# Mutating a Helical Minibinder Against a Cupin Domain

A proline on a loop of the target, a cupin type-2 domain-containing protein, lies against the aromatic rings of a 76-residue minibinder.

Target sequence: MFGQTFSTLLITTTIPLSFCISLKSPQVRRIDLQRHNISVPGFEAVQVRVDFDGGAFAPKHKHYGEEVIYVLEGALEYELDGQAPVTVQAGGVLFIPAGVPHSARNMRDSLSSELATYIVENDKPLVEPVN

Starting binder: NEEREREREIIAYISFRAQIGMRRIKRKVKDPKLIRKMMEELIEEYRGIARKILSEESVEDLMENLEEDMEEILNQ

This is the structural model for those sequences.
Amino acid sequence: MFGQTFSTLLITTTIPLSFCISLKSPQVRRIDLQRHNISVPGFEAVQVRVDFDGGAFAPKHKHYGEEVIYVLEGALEYELDGQAPVTVQAGGVLFIPAGVPHSARNMRDSLSSELATYIVENDKPLVEPVN
Amino acid sequence: NEEREREREIIAYISFRAQIGMRRIKRKVKDPKLIRKMMEELIEEYRGIARKILSEESVEDLMENLEEDMEEILNQ
Repeated sequence: MFGQTFSTLLITTTIPLSFCISLKSPQVRRIDLQRHNISVPGFEAVQVRVDFDGGAFAPKHKHYGEEVIYVLEGALEYELDGQAPVTVQAGGVLFIPAGVPHSARNMRDSLSSELATYIVENDKPLVEPVN
Repeated sequence: NEEREREREIIAYISFRAQIGMRRIKRKVKDPKLIRKMMEELIEEYRGIARKILSEESVEDLMENLEEDMEEILNQ
């Protein structure tokens, strides 16, 4: 328990402060937006919003198709196999070729978010972890 | 400290894999009544694994994250 600063006021919420507080590890949350078959047989378009808490890390993975990224908020650092890491600010974009392993990290202390658009094979996992 | 940082990385890895599994369950399983049950079973499997390699505090942190992920995925 770090310093009971303050917190007499928090007790009015009637819940254990140490249980509810801030020590949670940063999360990466994926929010499904849409998924549709496209005009190329055997492929689909998938859009996901990906929210990164400050310091959150998406471990290395790949897709069975291309990923097109638009950074919605904050900034994200991407590391694609075979390339130097790149930081993309809000309003910036990134193209990840099919099958290229990559990871992403929010280097900031506050939320960063991306719109991920995938053009991928049906019937394959959208996300495949890579060691 | 270095131990806590290492445990955060392990939590991120496990959370990432658990999210993938839960999304596959929601996508592939047709019976809505079964989806939550299967996700809860998956989370319990990760609890068992986590207890072997993480401190109690970090296991609790992970479980809270996974439960939040499950609820978010179920509401999409």

That proline is Pro59. The binder's first helix covers it and the target's His61, Val127 and Pro129, while the third helix meets the target loop around Lys24 and Ser25. All structures and binding changes here are computed predictions, not experimental observations. Each candidate is made from the running best, initially the starting binder.

## 1. Asp61Glu

Should Asp61Glu be made, recognition of the target is predicted to deteriorate. On the third helix, Asp61 rests against target Lys24 and hydrogen-bonds to the backbone and side chain of target Ser25. Glutamate keeps the charge but may overreach these partners, and the candidate has no reliable placement.

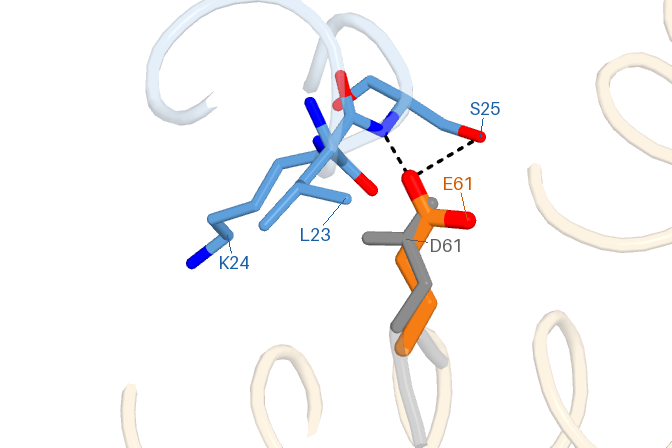
Asp61Glu, with the old side chain gray, the new one orange, and target Leu23, Lys24 and Ser25 blue. Dashes in these pictures mark polar contacts in a single prediction; the text goes by what most predictions agree on, which may be fewer bonds.

## 2. Glu64Pro

Once Glu64Pro is introduced, binding is expected to decrease relative to the running best. Glu64 lies against target Lys24, whereas the proline variant's position is uncertain. Proline lacks a backbone amide hydrogen and probably distorts the third helix.

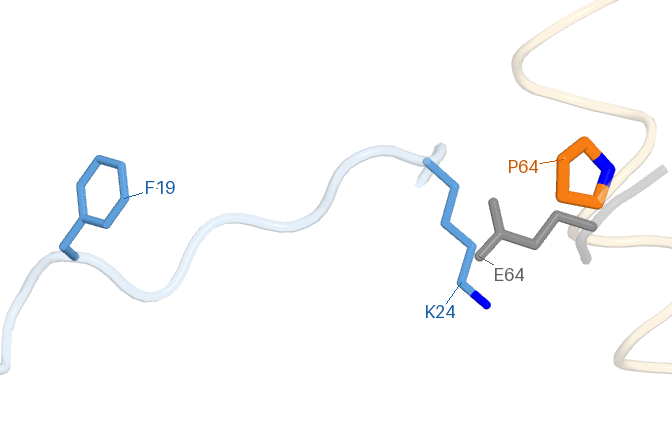
Glu64Pro beside target Phe19 and Lys24.

## 3. Arg8Lys

Predicted affinity for Arg8Lys is compromised. Arg8, on the first helix, only grazes target Leu23, Ser25 and Pro26, and lysine yields no dependable complex. Such faint contacts do not explain the loss.

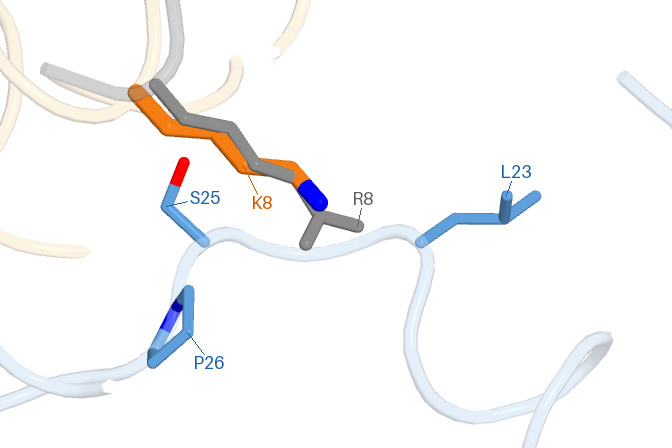
Arg8Lys near target Leu23, Ser25 and Pro26.

## 4. Arg24Glu

Should Arg24Glu be made, modelled recognition improves greatly. Arg24, on the first helix, merely brushes target Pro125, and glutamate makes no lasting contact, so direct interactions do not account for the gain. Reversing the charge may ease repulsion within this basic stretch of the binder, or with the target's arginines. The mutation is carried forward in the new running best.

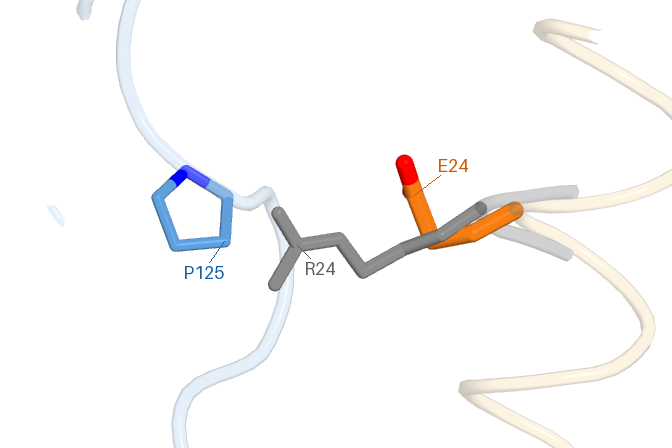
Arg24Glu with target Pro125.

## 5. Glu9Tyr

With Glu9Tyr in place, binding is expected to fall below that of the running best. This first-helix position trades a salt bridge with target Arg105 for packing against target Phe57. The aromatic contact apparently does not repay the lost charge pair.

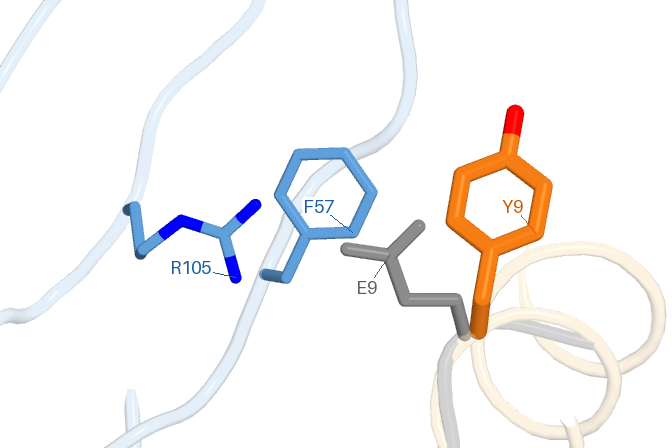
Glu9Tyr beside target Phe57 and Arg105.

## 6. Asp61Glu

Predicted affinity for Asp61Glu, now on the Arg24Glu background, is compromised. Glutamate lies against target Leu23 and Lys24 and still hydrogen-bonds to target Ser25, but loses aspartate's bond to that serine's backbone. Side-chain length seems to matter here even when charge is conserved.

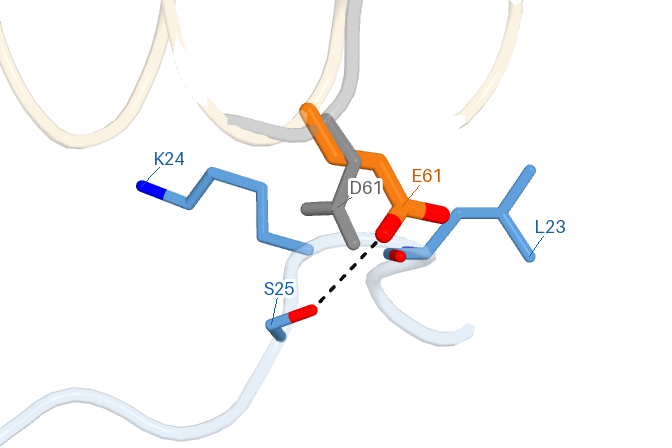
Asp61Glu with target Leu23, Lys24 and Ser25.

## 7. Ile20Asn

Should Ile20Asn be made, recognition is predicted to deteriorate sharply. Ile20, on the first helix, nestles against target Val127 and Pro129, while the asparagine variant cannot be placed with confidence. A polar amide probably gives up water here without finding hydrogen-bond partners in return.

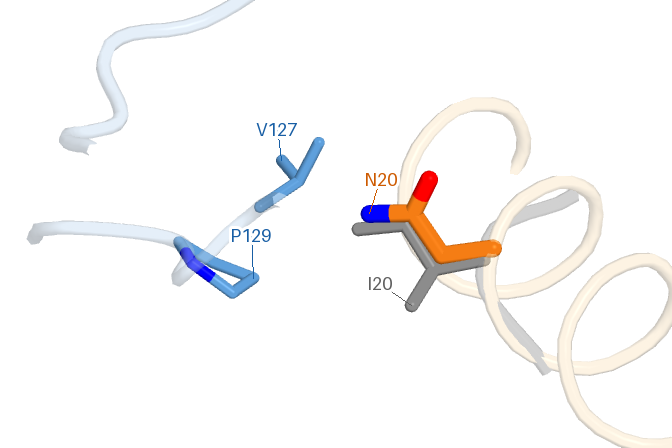
Ile20Asn, overlaid on the earlier design's pose, near target Val127 and Pro129.

## 8. Arg23Glu

Once Arg23Glu is introduced, binding is expected to stay about level with the running best. From the first helix, Arg23 leans on target Arg30, hydrogen-bonds to its backbone and forms a salt bridge with target Asp32. Glutamate instead pairs with the charge of Arg30. The exchange appears roughly even, and the binder keeps Arg23.

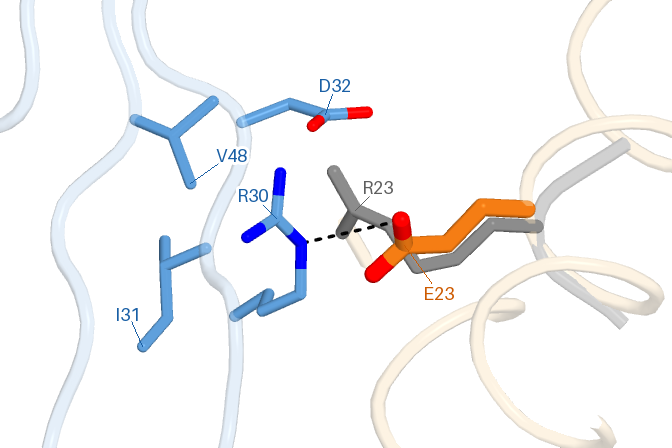
Arg23Glu with target Arg30, Ile31, Asp32 and Val48.

## 9. Phe16Val

Predicted affinity for Phe16Val is severely compromised. Phe16, midway along the first helix, fits against target Arg30, Pro59, His61 and Val127. Valine gives no trustworthy binding arrangement. Although hydrophobic, it is probably too short to span the surface that the ring covers.

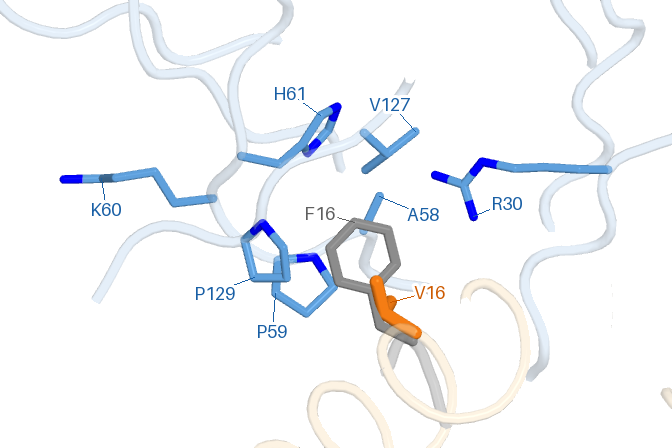
Phe16Val, overlaid on the earlier design's pose, among target Arg30, Pro59, His61 and Val127.

## 10. Glu64Arg

Should Glu64Arg be made, modelled recognition continues essentially unaltered. In the running best, Glu64 has no persistent target partner, and arginine finds none either. This tolerance of charge reversal suggests that proline's earlier cost comes from the backbone. Glu64 stays.

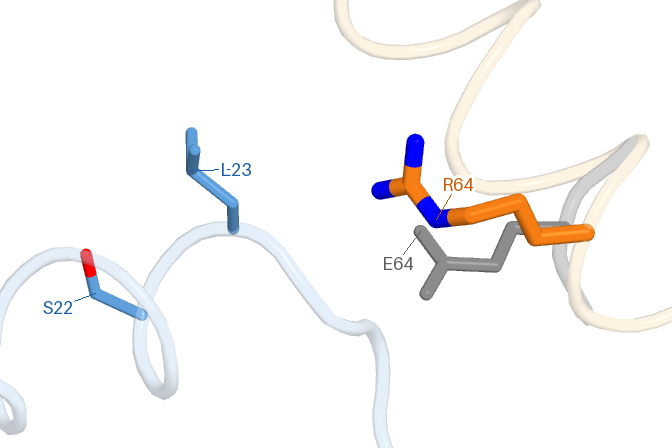
Glu64Arg with target Ser22 and Leu23.

## 11. Phe16Asn

With Phe16Asn in place, binding is expected to drop far below that of the running best. The ring's packing around target Pro59 and His61 is removed, and no convincing complex emerges. Being both small and polar, asparagine is probably a poor cover for this patch.

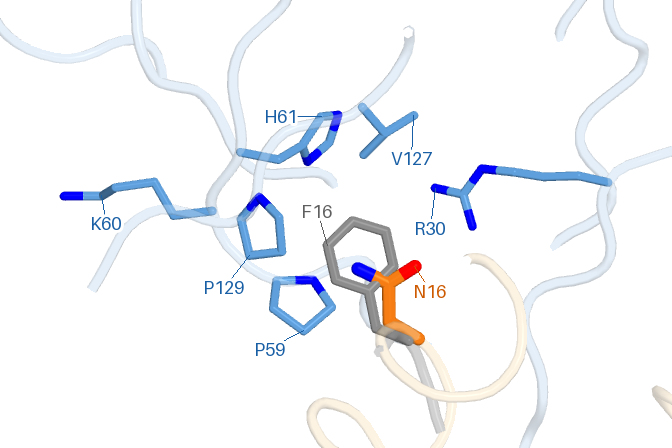
Phe16Asn, overlaid on the earlier design's pose, near target Arg30, Pro59, His61 and Val127.

## 12. Ala12Gly

Predicted affinity for Ala12Gly is greatly reduced. The methyl group of Ala12 sits against target Phe57, whereas glycine only skims target Pro59. Glycine also makes helices more flexible, so the loss may reflect both missing packing and a less stable first helix.

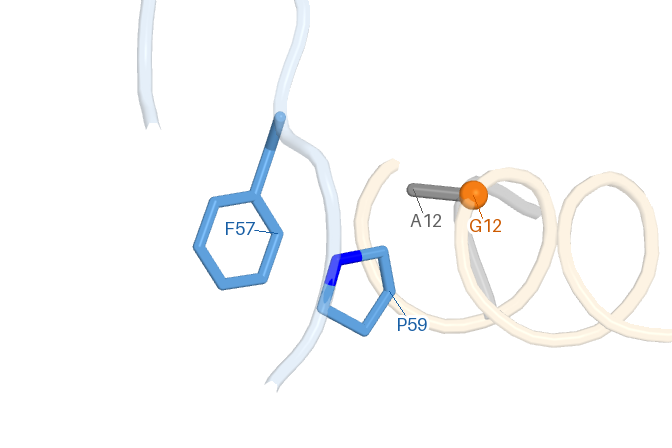
Ala12Gly beside target Phe57 and Pro59.

## 13. Phe16Gln

Should Phe16Gln be made, recognition is expected to deteriorate steeply. Glutamine reaches farther than asparagine, yet this candidate's placement is also uncertain. Taken together, the replacements suggest that the patch around target Pro59, His61 and Val127 needs a broad, nonpolar face.

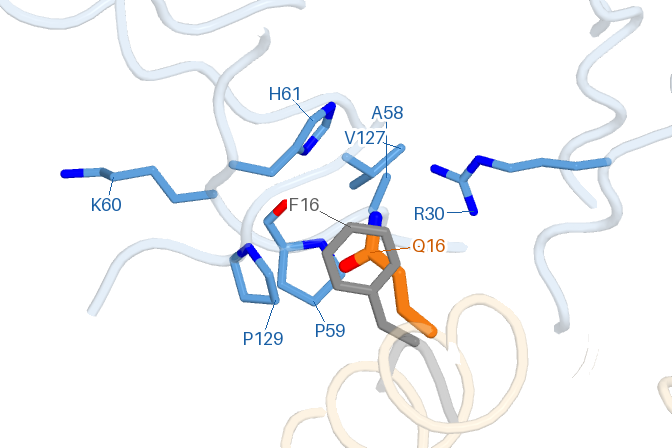
Phe16Gln, overlaid on the earlier design's pose, with target Arg30, Pro59, His61 and Val127.

## 14. Ile20Tyr

Once Ile20Tyr is introduced, binding is expected to decrease relative to the running best. Tyrosine retains isoleucine's contacts with target Val127 and Pro129 and extends to target Pro125 and Glu128. Wider contact need not mean a better fit, and the compact aliphatic side chain presumably matches this surface more closely.

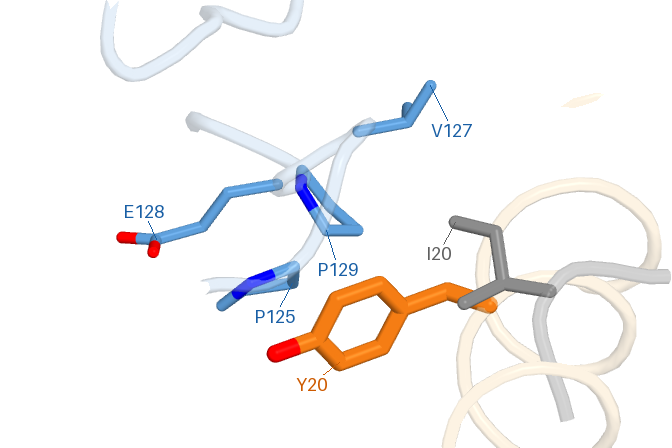
Ile20Tyr beside target Pro125, Val127, Glu128 and Pro129.

## 15. Tyr13Thr

Predicted affinity for Tyr13Thr is compromised. Tyr13, on the first helix, covers target Pro59 and hydrogen-bonds to target Asn131, while threonine scarcely reaches the proline. Elsewhere, binder Ala12 loses its packing against target Phe57, and binder Asp61 loses a hydrogen bond to target Ser25. The ring may therefore help seat the whole binder.

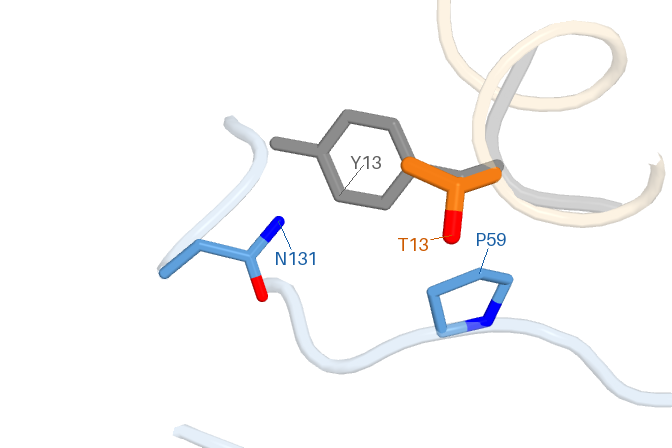
Tyr13Thr near target Pro59 and Asn131.

## 16. Glu72Lys

Should Glu72Lys be made, modelled recognition deteriorates. Glu72, on the third helix, rests against target Arg29, and lysine puts a probably repulsive positive charge beside that arginine. Binder Asn65 gains a hydrogen bond to target Gln27, but binder Gln76 loses its bond to the backbone of target Asp32.

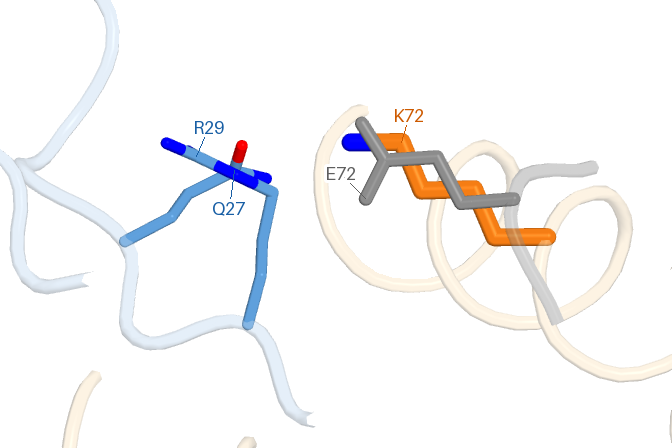
Glu72Lys with target Gln27 and Arg29.

## 17. Glu68Gln

With Glu68Gln in place, binding is expected to remain roughly level with the running best. The third helix gives up a salt bridge to target Lys24, and glutamine makes only glancing contact with target Gln27. New packing between binder Glu57 and target Leu23 may compensate, or the bridge may contribute little. The mutation is not retained.

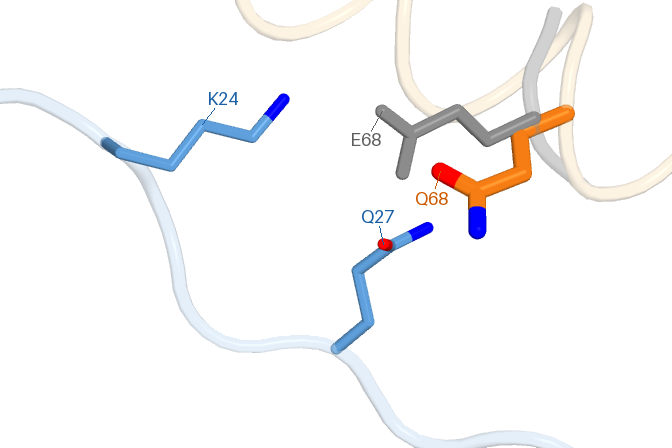
Glu68Gln near target Lys24 and Gln27.

## 18. Ala12Arg

Predicted affinity for Ala12Arg is severely compromised. A long, charged side chain replaces the methyl against target Phe57, and the binder finds no reliable seat. Arginine probably crowds the interface. Alongside the glycine result, this points to a space suited to a small side chain.

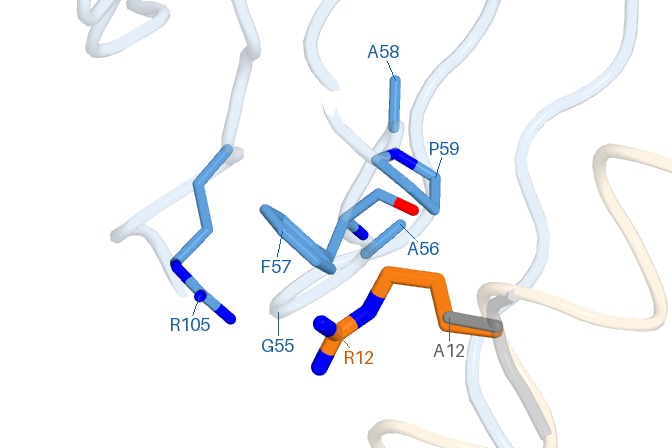
Ala12Arg, overlaid on the earlier design's pose, among target Phe57, Pro59 and Arg105.

## 19. Arg8Ile

Should Arg8Ile be made, recognition is predicted to improve. In the running best, Arg8 hardly meets target Ser25, whereas isoleucine packs against target Pro26. Further packing appears between binder Glu9 and target Phe57, binder Ile11 and target Ser25, and binder Glu57 and target Leu23. A branched hydrocarbon plausibly suits the proline ring better than charged arginine or lysine does. The mutation is kept.

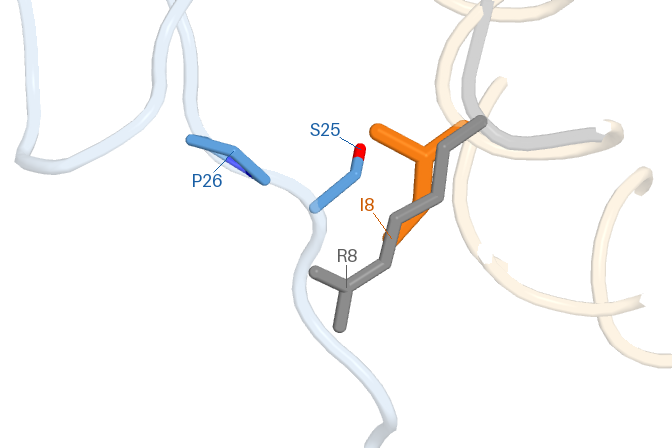
Arg8Ile beside target Ser25 and Pro26.

## What the target wants from a binder

The best design overall is Arg8Ile+Arg24Glu, which has a confidently modelled interface and is predicted to bind far better than the starting binder.

Final binder: NEEREREIEIIAYISFRAQIGMREIKRKVKDPKLIRKMMEELIEEYRGIARKILSEESVEDLMENLEEDMEEILNQ

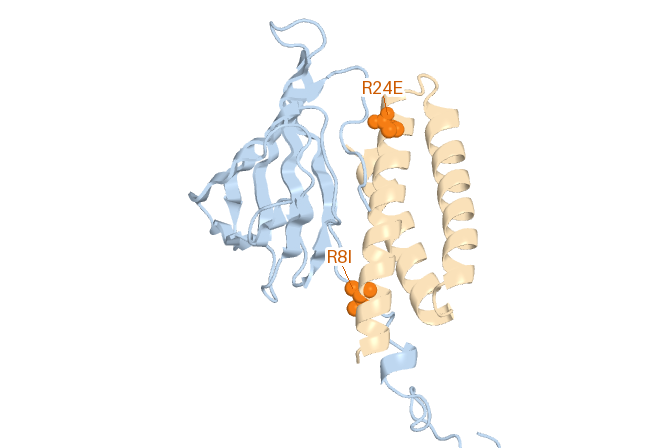
The final complex, with the target pale blue, the binder pale orange, and the side chains of Arg8Ile+Arg24Glu as orange spheres.

The predictions favor a closely fitted, largely nonpolar face on the binder's first helix. Position 16 calls for a large ring against target Pro59, His61 and Val127, position 20 for an aliphatic side chain against target Val127 and Pro129, and position 12 for alanine against target Phe57. Tyrosine at 13 and isoleucine at 8 cover target Pro59 and Pro26, respectively.

Around that face, the predictions favor well-placed acidic residues on the binder: Glu9 opposite target Arg105, the short Asp61 at target Ser25, and Glu72 rather than lysine near target Arg29. Glutamate at 24 brings the largest predicted gain despite having no stable partner. Binder positions 23 and 64 tolerate charge reversal, and 68 tolerates a neutral amide.

The changes to avoid, by these predictions, are shrinking the aromatic residues, putting polar amides on the nonpolar patch, adding bulk at 12 or 20, and placing glycine at 12 or proline at 64.